Reading a nanobody interface on a bacterial ACT domain protein

The target is a bacterial protein containing an ACT domain, a small fold often involved in sensing metabolites.

Target sequence: MHAFHIHYRNTQGTLMRILTAVSRRGLEIHYLRALSSGSEHRADILLEVNPKQIGQLCRDWHAIVDVTDVRVGSPTPEMLGAAAGFGGPHPPASAGASGRSATAAMA

The site centres on a target helix running through Leu15, Met16, Arg17, Thr20, Ser23 and Arg24, flanked by a strand carrying Leu32 and by loops around Gly13, Glu28 and Phe86. The binder is a nanobody, numbered sequentially along its chain.

Starting design: QVQLVESGGGLVQAGGSLRLSCAASGSTFKNSNFGWYRQAPGKERELVAAIGSRGRATYYADSVKGRFTISRDNAKNTVYLQMNSLKPEDTAVYYCAAADVRSDDLYWGQGTQVTVSS

Modelled complex:
């Protein structure tokens, strides 16, 4: 499992384009959270991918005009805990996905 | 090319429910991800829910989790947003958006107004 941290500007449909790049490759999202602070936005995505797929996704995300940075890292305990309880993208009631930070997005 | 027409908006009391529909026309429905965006006056348009081409919800905003449910009916080329326990802060124009997974094209509907009175 790999964690992806995608920084972007929320012009029109940027988060939708970020998610569609994952769907294009038939990948299952194990964790998704979107946060904002002022005009800066970050999507945190947990995926099960090999090194070739990492390279392909990062190129696809960087091709999106409003994506400013893509970082790859190890999953946090929060991500792994949420993913274990859910097992990936499923029908809604207990999904761990997040819309925005309560502290930053309110500015 | 996809054309999207939203319906089901209106005026509702706080705590009430509405169901939005997005009728899609075009040959790419089954290859598209869909999302519902909303925009209140003076605010950025925000994604509130998204659903993948395989029919699984892929995103809910924190402000709507547990209250809103996105779904799709491929036989009717229609995407739904069931909105329960509505709050005044949910007042916005709601837009259906479609992203074709093969081409990166993004399409928007005209929007439908939802007004939640306190």
């Amino acid at each position: 499992m790999h964690a992806f941290h995608i920084h972007y500007r929320n012009t029109q449909g940027t988060l939708m384009r970020i998610l569609t790049a994952v769907s294009r490759r038939g990948l299952e999202i194990h964790y998704l959270r979107a946060l904002s602070s002022g005009s800066e936005h970050r999507a945190d995505i947990l995926l099960e991918v090999n090194p070739k797929q990492i390279g392909q996704l990062c190129r696809d995300w960087h091709a999106i005009v409003d994506v400013t940075d893509v970082r790859v890292g190890s999953p946090t305990p929060e991500m792994l805990g949420a993913a274990a309880g859910f097992g990936g993208p499923h029908p809604p009631a207990s999904a761990g996905a997040s819309g925005r930070s309560a502290t930053a997005a309110m500015a | 090319q996809v054309q999207l027409v939203e319906s089901g908006g209106g005026l509702v009391q706080a705590g009430g429910s509405l169901r939005l529909s997005c009728a899609a026309s075009g040959s790419t429905f089954k290859n598209s991800n869909f999302g519902w965006y909303r925009q209140a006056p003076g605010k950025e348009r925000e994604l509130v829910a998204a659903i993948g081409s395989r029919g699984r919800a892929t995103y809910y905003a924190d402000s709507v989790k547990g209250r809103f449910t996105i779904s799709r009916d491929n036989a009717k080329n229609t995407v739904y947003l069931q909105m329960n326990s509505l709050k005044p802060e949910d007042t916005a124009v709601y837009y259906c958006a479609a992203a074709d997974v093969r081409s990166d094209d993004l399409y928007w509907g005209q929007g439908t107004q939802v007004t939640v009175s306190s």

All structures and effects on binding here come from computer prediction, with no laboratory measurement behind them. Each round mutates the parent sequence, meaning the best binder so far, and is judged against it.

1. Q: What does Asp105→Glu do in the binder's CDR3? A: It is expected to hurt badly. Asp105 has no steady contact, while the longer glutamate grazes target Arg17, and binder Arg56 gains a salt bridge to target Glu28. These contacts do not explain the loss. The starting design remains the parent sequence.

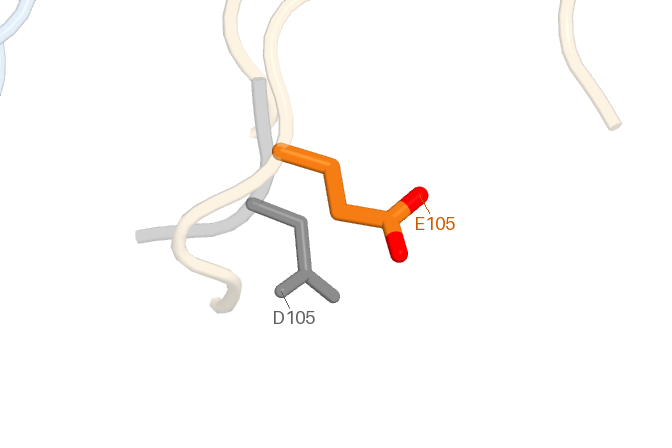
Asp105→Glu, with the old side chain gray and the new one orange; target residues, blue in these close-ups, are too distant to be drawn here. In every panel, a dashed line is a polar contact in that particular model; the description keeps to bonds found in a majority of the models.

2. Q: How do Gly35→Glu in CDR1 and Tyr59→Trp in CDR2 fare together? A: The pair is expected to hurt severely and is dropped. Gly35 lies just within reach of target Met16, and Tyr59 rests on target Leu15, Leu32 and Ala34. The variant cannot be placed reliably. A charge beside methionine or a larger ring might disturb this hydrophobic patch, but their effects cannot be separated.

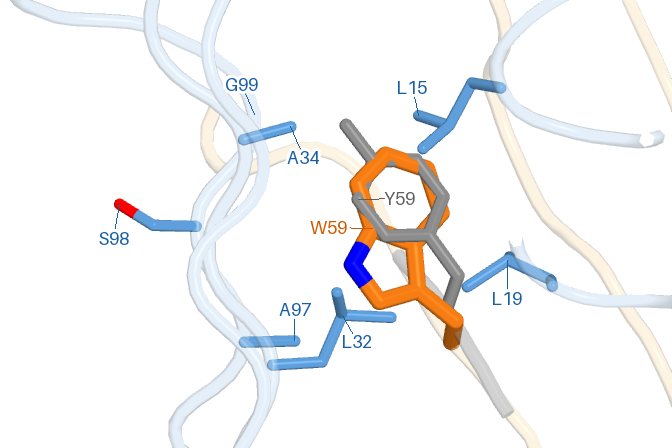
Tyr59→Trp, laid onto the earlier pose, near target Leu15, Leu19, Leu32 and Ala34.

3. Q: What about Val101→Leu with Leu106→Tyr, both in CDR3? A: These are expected to hurt, so the parent sequence stays. Val101 sits against target Thr20 and hydrogen-bonds through its backbone to Arg24, whereas leucine leans on target Ser23 instead. Tyr106 keeps target Met16 and Arg17 but loses Gly13. The binder shifts, and its Asp104 loses a backbone hydrogen bond to target Arg17. Extra bulk at either position may unseat the loop.

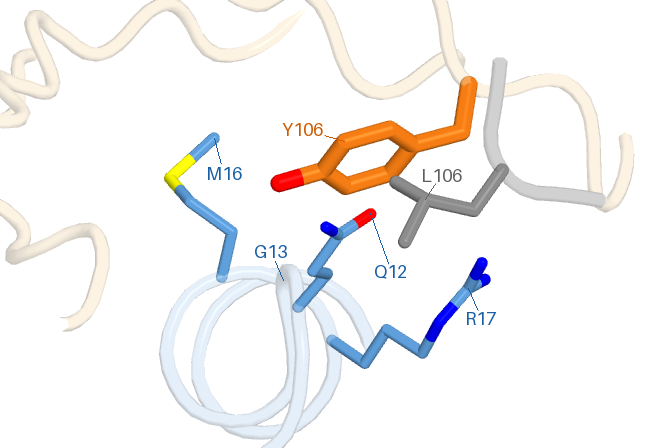
Leu106→Tyr beside target Gln12, Gly13, Met16 and Arg17.

4. Q: What follows from Asn33→Ala in CDR1? A: It is expected to hurt greatly and is discarded. The asparagine hydrogen-bonds to target Thr20 and Ser23, both of which offer hydroxyl groups. Alanine's methyl cannot form such bonds, and no dependable pose emerges. Since this mutation comes alone, it suggests that the amide helps anchor the binder on the helix.

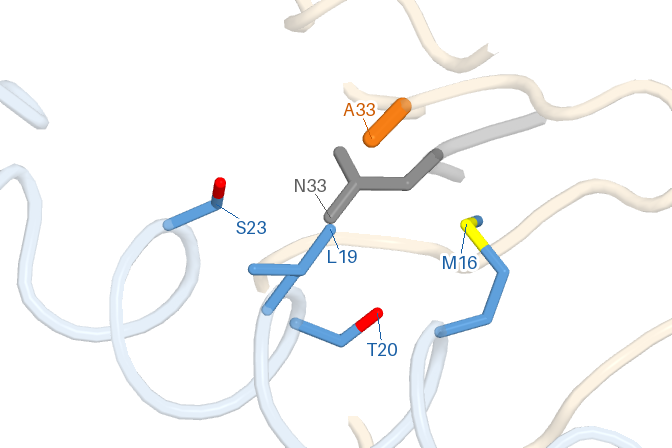
Asn33→Ala with target Met16, Leu19, Thr20 and Ser23.

5. Q: How does the binder take Val101→Gln in CDR3? A: This is expected to hurt sharply, and valine stays. In the parent sequence it nestles against target Thr20, with its backbone bonded to Arg24. With glutamine, the binder's placement becomes uncertain. A compact, branched, nonpolar side chain probably seats the loop better than a long polar one.

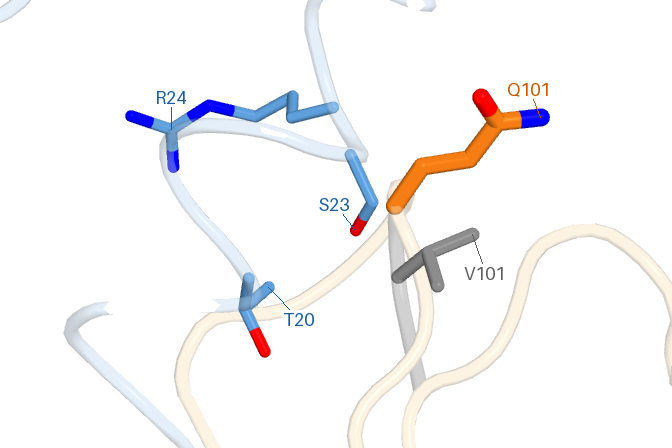
Val101→Gln with target Thr20, Ser23 and Arg24.

6. Q: What happens when Asn33→Val joins Gly35→Lys in CDR1? A: Together they are expected to hurt heavily, and neither is kept. Valine cannot reproduce the hydrogen bonds to target Thr20 and Ser23, and lysine brings a long, charged chain to a position near target Met16. The model finds no convincing pose. Losing the amide might suffice, as round 4 suggests, so lysine's share is unknown.

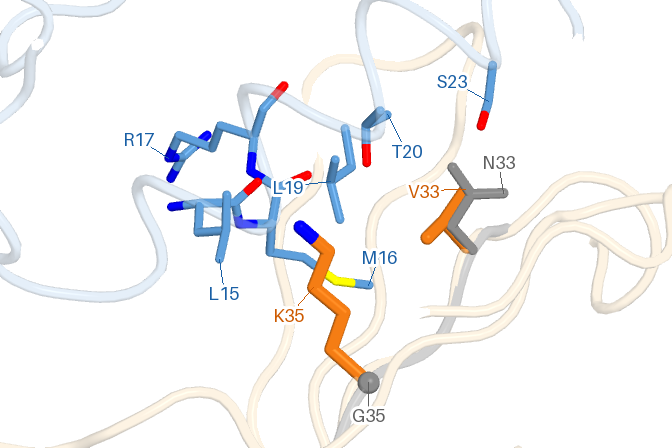
Asn33→Val and Gly35→Lys, laid onto the earlier pose, near target Met16, Thr20 and Ser23.

7. Q: What comes of Ala57→Ser and Thr58→Pro in CDR2? A: The pair is expected to help, and it enters the parent sequence. Ser57 brushes target Pro89, where alanine had no steady partner, while Pro58 gives up threonine's faint contact with target Leu19 and Leu32. In the shifted pose, binder Val101 packs against target Ser23 and Arg24, and binder Leu47 takes up a contact with target Met16 as binder Ala99 loses one. Proline restricts the backbone, so a reshaped loop may be responsible, but neither mutation can claim the gain alone.

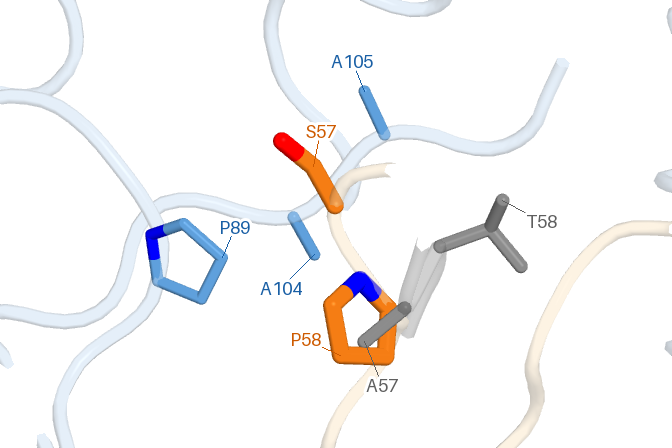
Ala57→Ser and Thr58→Pro, with the old binder laid onto the new pose, near target Pro89, Ala104 and Ala105.

8. Q: What is the effect of Asn33→Gln in CDR1 with Pro58→Tyr in CDR2? A: This combination is expected to hurt a great deal and is set aside. Glutamine still hydrogen-bonds to target Ser23 but no longer to Thr20. Tyrosine adds packing against target Leu19 and Ile29, and the pose moves. The longer amide may fit poorly, or the loop may miss its proline. Either way, added contact does not guarantee a better design.

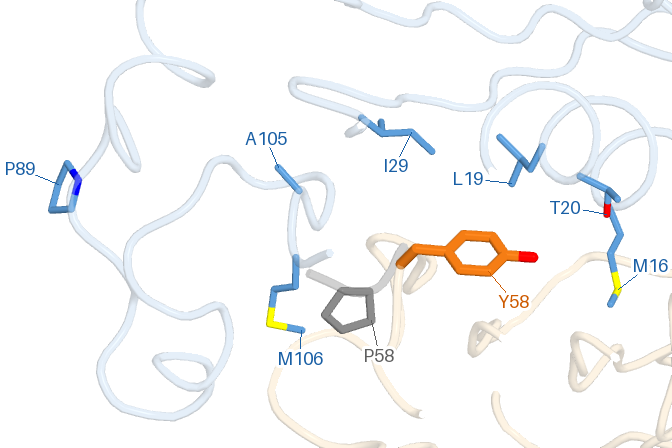
Pro58→Tyr among target Met16, Leu19, Thr20 and Ile29.

9. Q: And Asn33→Glu in CDR1 with Tyr59→Ile in CDR2? A: They are expected to hurt considerably, leaving the parent sequence in place. Glu33 bonds to target Ser23 and lies against Met16, but misses Thr20. Ile59 keeps target Leu32 and trades Leu15 and Ala34 for Leu19. The binder moves, breaking the salt bridge from its Asp62 to target Arg33. Either mutation could be responsible, though the Thr20 bond is once again missing.

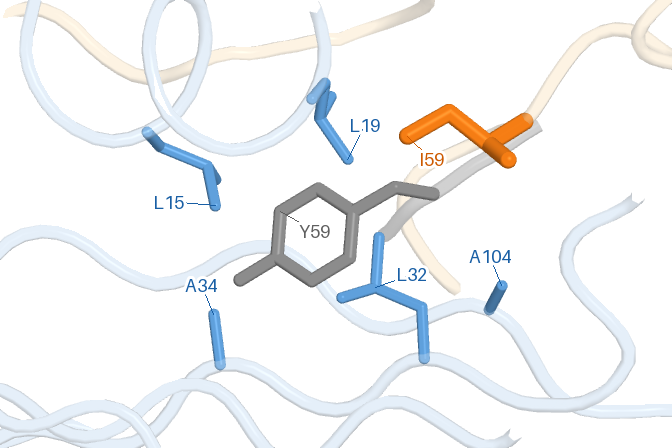
Tyr59→Ile with target Leu15, Leu19, Leu32 and Ala34.

10. Q: Where do Phe34→Met and Gly35→Pro take CDR1? A: The two are expected to hurt drastically and are not retained. Both original residues only skim target Met16, yet the variant has no trustworthy pose. Proline in place of a flexible glycine could distort the binder's own backbone, although this round cannot isolate that effect.

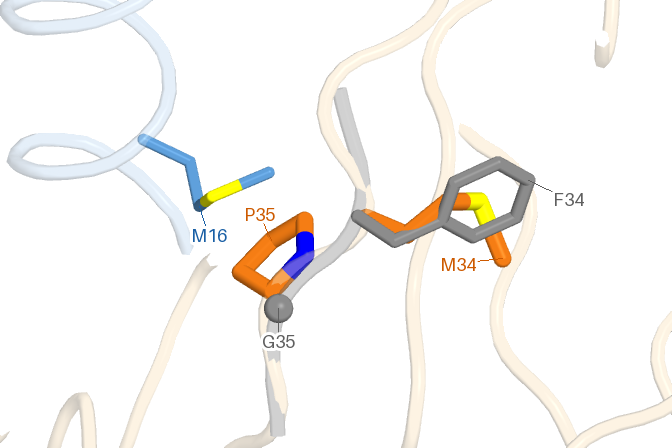
Phe34→Met and Gly35→Pro, laid onto the earlier pose, near target Met16.

11. Q: What does Asp104→Asn do in CDR3? A: It is expected to help, and it joins the parent sequence. Aspartate forms a salt bridge with target Arg24 and bonds through its own backbone to Arg17. Asparagine gives up the salt bridge, hydrogen-bonds to the backbone of target Arg17 and packs against Arg17 and Thr20. The pose shifts, costing binder Val101 its backbone bond to target Arg24. A neutral amide can donate a hydrogen bond and is easier to bury than a carboxylate, which may outweigh both losses.

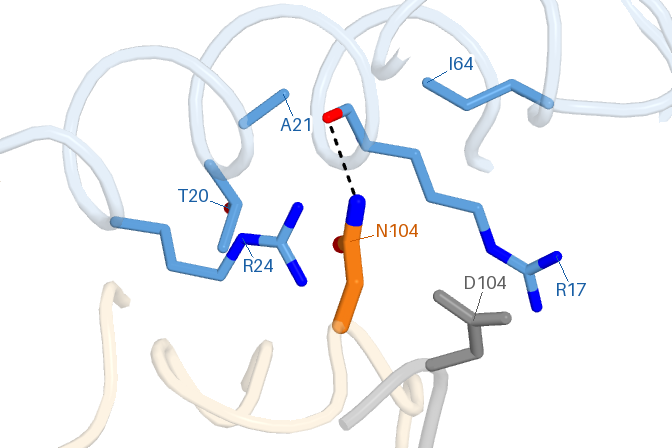
Asp104→Asn with target Arg17, Thr20, Ala21 and Arg24.

12. Q: How about Gly55→Asn in CDR2? A: It is expected to make no real difference, so glycine stays. Neither residue holds a steady contact with the target, and the loop apparently has room for the added side chain.

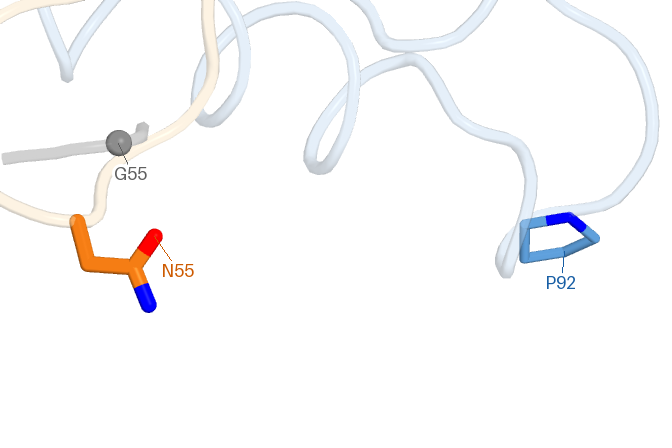
Gly55→Asn near target Pro92.

13. Q: What results from Arg56→Phe in CDR2 plus Ala97→Phe in CDR3? A: These mutations are expected to hurt badly, and both are dropped. Arg56 pairs with target Glu28 and rests on Gly87, while Ala97 is only lightly in touch with target Met16. The variant cannot be positioned with confidence. One ring removes a charge pair and the other may crowd a tight space, but the blame cannot be divided here.

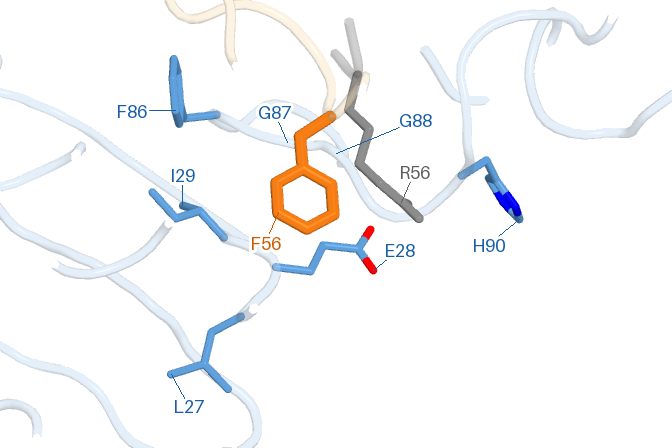
Arg56→Phe, laid onto the earlier pose, near target Glu28, Phe86 and Gly87.

14. Q: What does Arg56→Ser do by itself in CDR2? A: The expected effect is negligible, and arginine is kept. Serine loses both the salt bridge to target Glu28 and the packing against Gly87, so these seem dispensable. Round 13's loss therefore more likely comes from the bulk of one or both phenylalanines than from the missing charge.

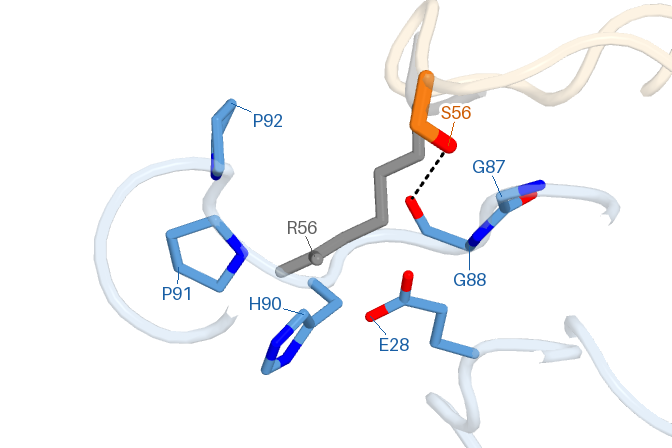
Arg56→Ser near target Glu28, Gly87 and Gly88.

15. Q: What about Phe34→Met alone in CDR1? A: It is expected neither to help nor to hurt, and the parent sequence stands. Methionine grazes target Met16 just as phenylalanine does. The pose shifts, bringing binder Ala50 against target Met106 and binder Ser57 against target Ala104, with no clear benefit. This points to Gly35→Pro as the likelier cause in round 10, although the parent sequence has changed since then.

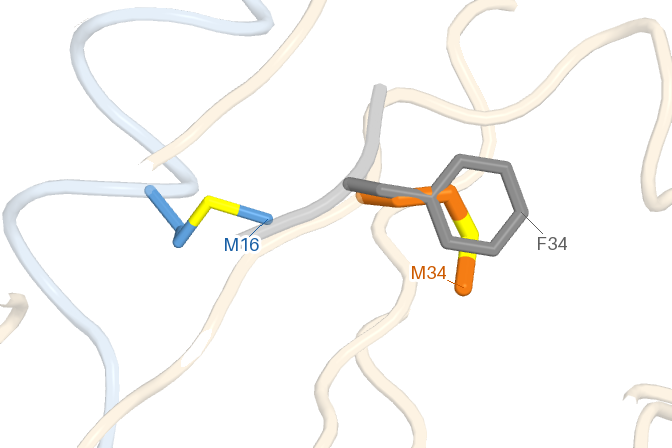
Phe34→Met beside target Met16.

16. Q: How do Gly52→His and Tyr59→Lys behave in CDR2? A: The pair is expected to hurt severely and is not carried forward. Gly52 only brushes target Phe86, whereas histidine hydrogen-bonds to target Ser23. Lys59 keeps target Leu32 but exchanges Leu15 and Phe86 for Ile29 and Ala107. As the pose changes, binder Val101 comes off target Ser23. Lysine may suit this greasy surface poorly, or histidine may push the binder out of position.

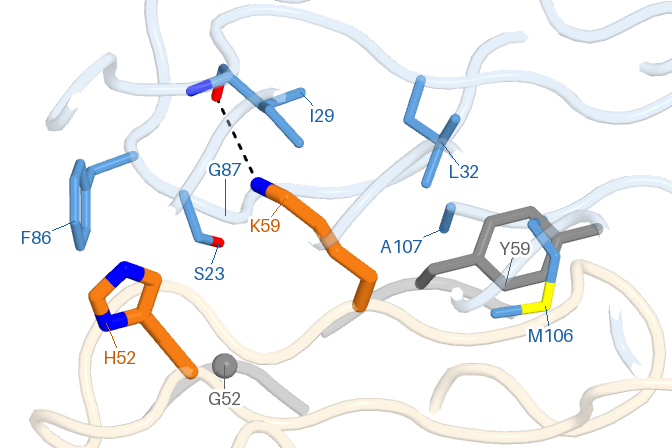
Gly52→His and Tyr59→Lys with target Ser23, Ile29, Leu32 and Phe86.

17. Q: What do Ile51→Leu in CDR2 and Leu106→Glu in CDR3 bring? A: They are expected to hurt greatly, so neither stays. Ile51 has only a glancing contact with target Phe86, and Leu106 lies against target Gly13. The variant yields no reliable pose. Burying a carboxylate in leucine's place could be costly, but the milder swap at 51 cannot be cleared.

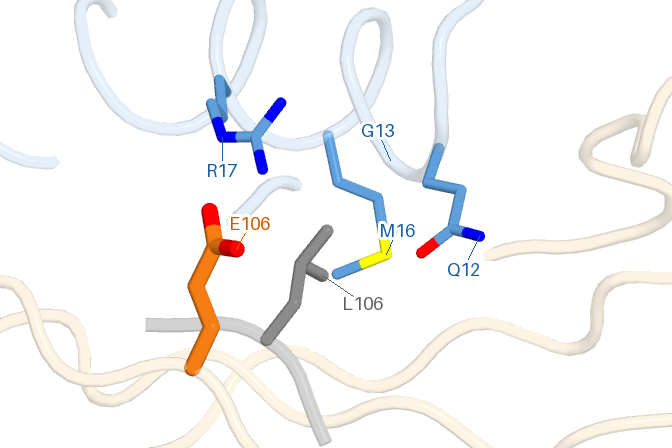
Leu106→Glu with target Gln12, Gly13, Met16 and Arg17.

18. Q: What does the charge reversal Arg54→Asp do in CDR2? A: It is expected to change little, and the parent sequence is retained. Arginine just reaches target Gly26, and aspartate just reaches target Gly87 and Gly88. With so little contact, charge here appears unimportant.

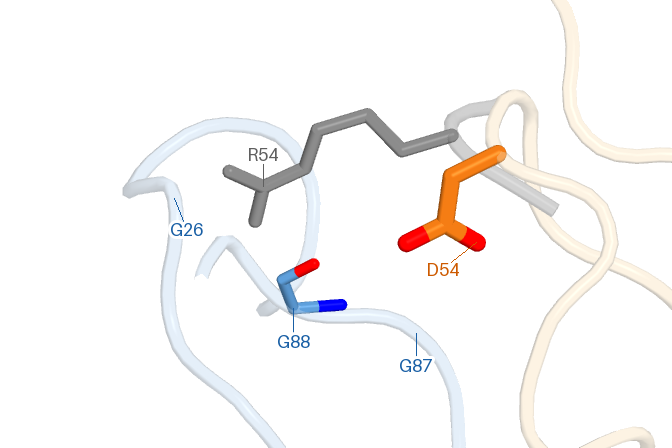
Arg54→Asp near target Gly26, Gly87 and Gly88.

The best design overall carries Ala57→Ser, Thr58→Pro and Asp104→Asn. It is predicted to bind better than the starting design, with a confidently modelled interface.

Final design: QVQLVESGGGLVQAGGSLRLSCAASGSTFKNSNFGWYRQAPGKERELVAAIGSRGRSPYYADSVKGRFTISRDNAKNTVYLQMNSLKPEDTAVYYCAAADVRSNDLYWGQGTQVTVSS

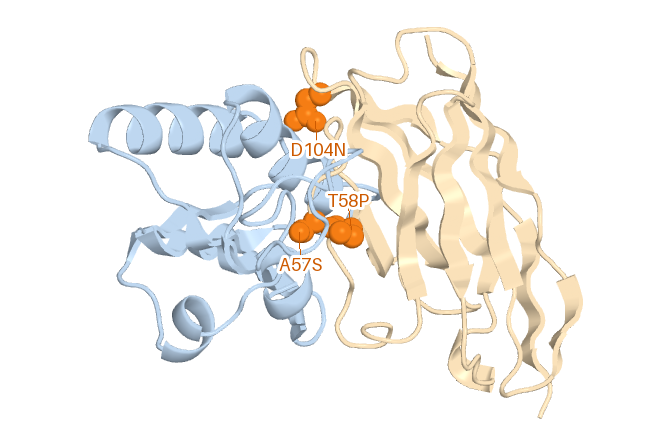
The whole final complex, with the target pale blue, the binder pale orange and the side chains that differ from the start as orange spheres.

What, then, does this target want? Along its helix, the predictions favor short, well-fitted binder side chains: asparagine at 33 for target Thr20 and Ser23, compact valine at 101 against target Ser23 and Arg24, and neutral asparagine at 104 against target Arg17 and Thr20. In CDR2 they favor Ser57 and Pro58 as a pair, with the serine's backbone bonded to that of target Gly87.

The modelled hydrophobic contacts come from binder Tyr59 on target Leu15, Leu32 and Phe86, and from binder Tyr37, Leu47, Leu106 and Trp108 around target Gly13, Leu15 and Met16. Binder Glu44, Arg45 and Asp62 add polar contacts. These framework residues are never varied, and Tyr59 and Leu106 change only alongside other mutations, so the case for keeping them is less direct.

Binder positions 34, 54, 55 and 56 each tolerate the single mutation tried. The predictions argue against removing the amide at 33, placing a long polar chain at 101 or lengthening Asp105 to glutamate. More tentatively, they discourage charge or proline at 35, charge at 59 or 106, and bulk at 52 or 97. A close fit on the helix appears to matter more than either of the salt bridges to target Arg24 and Glu28.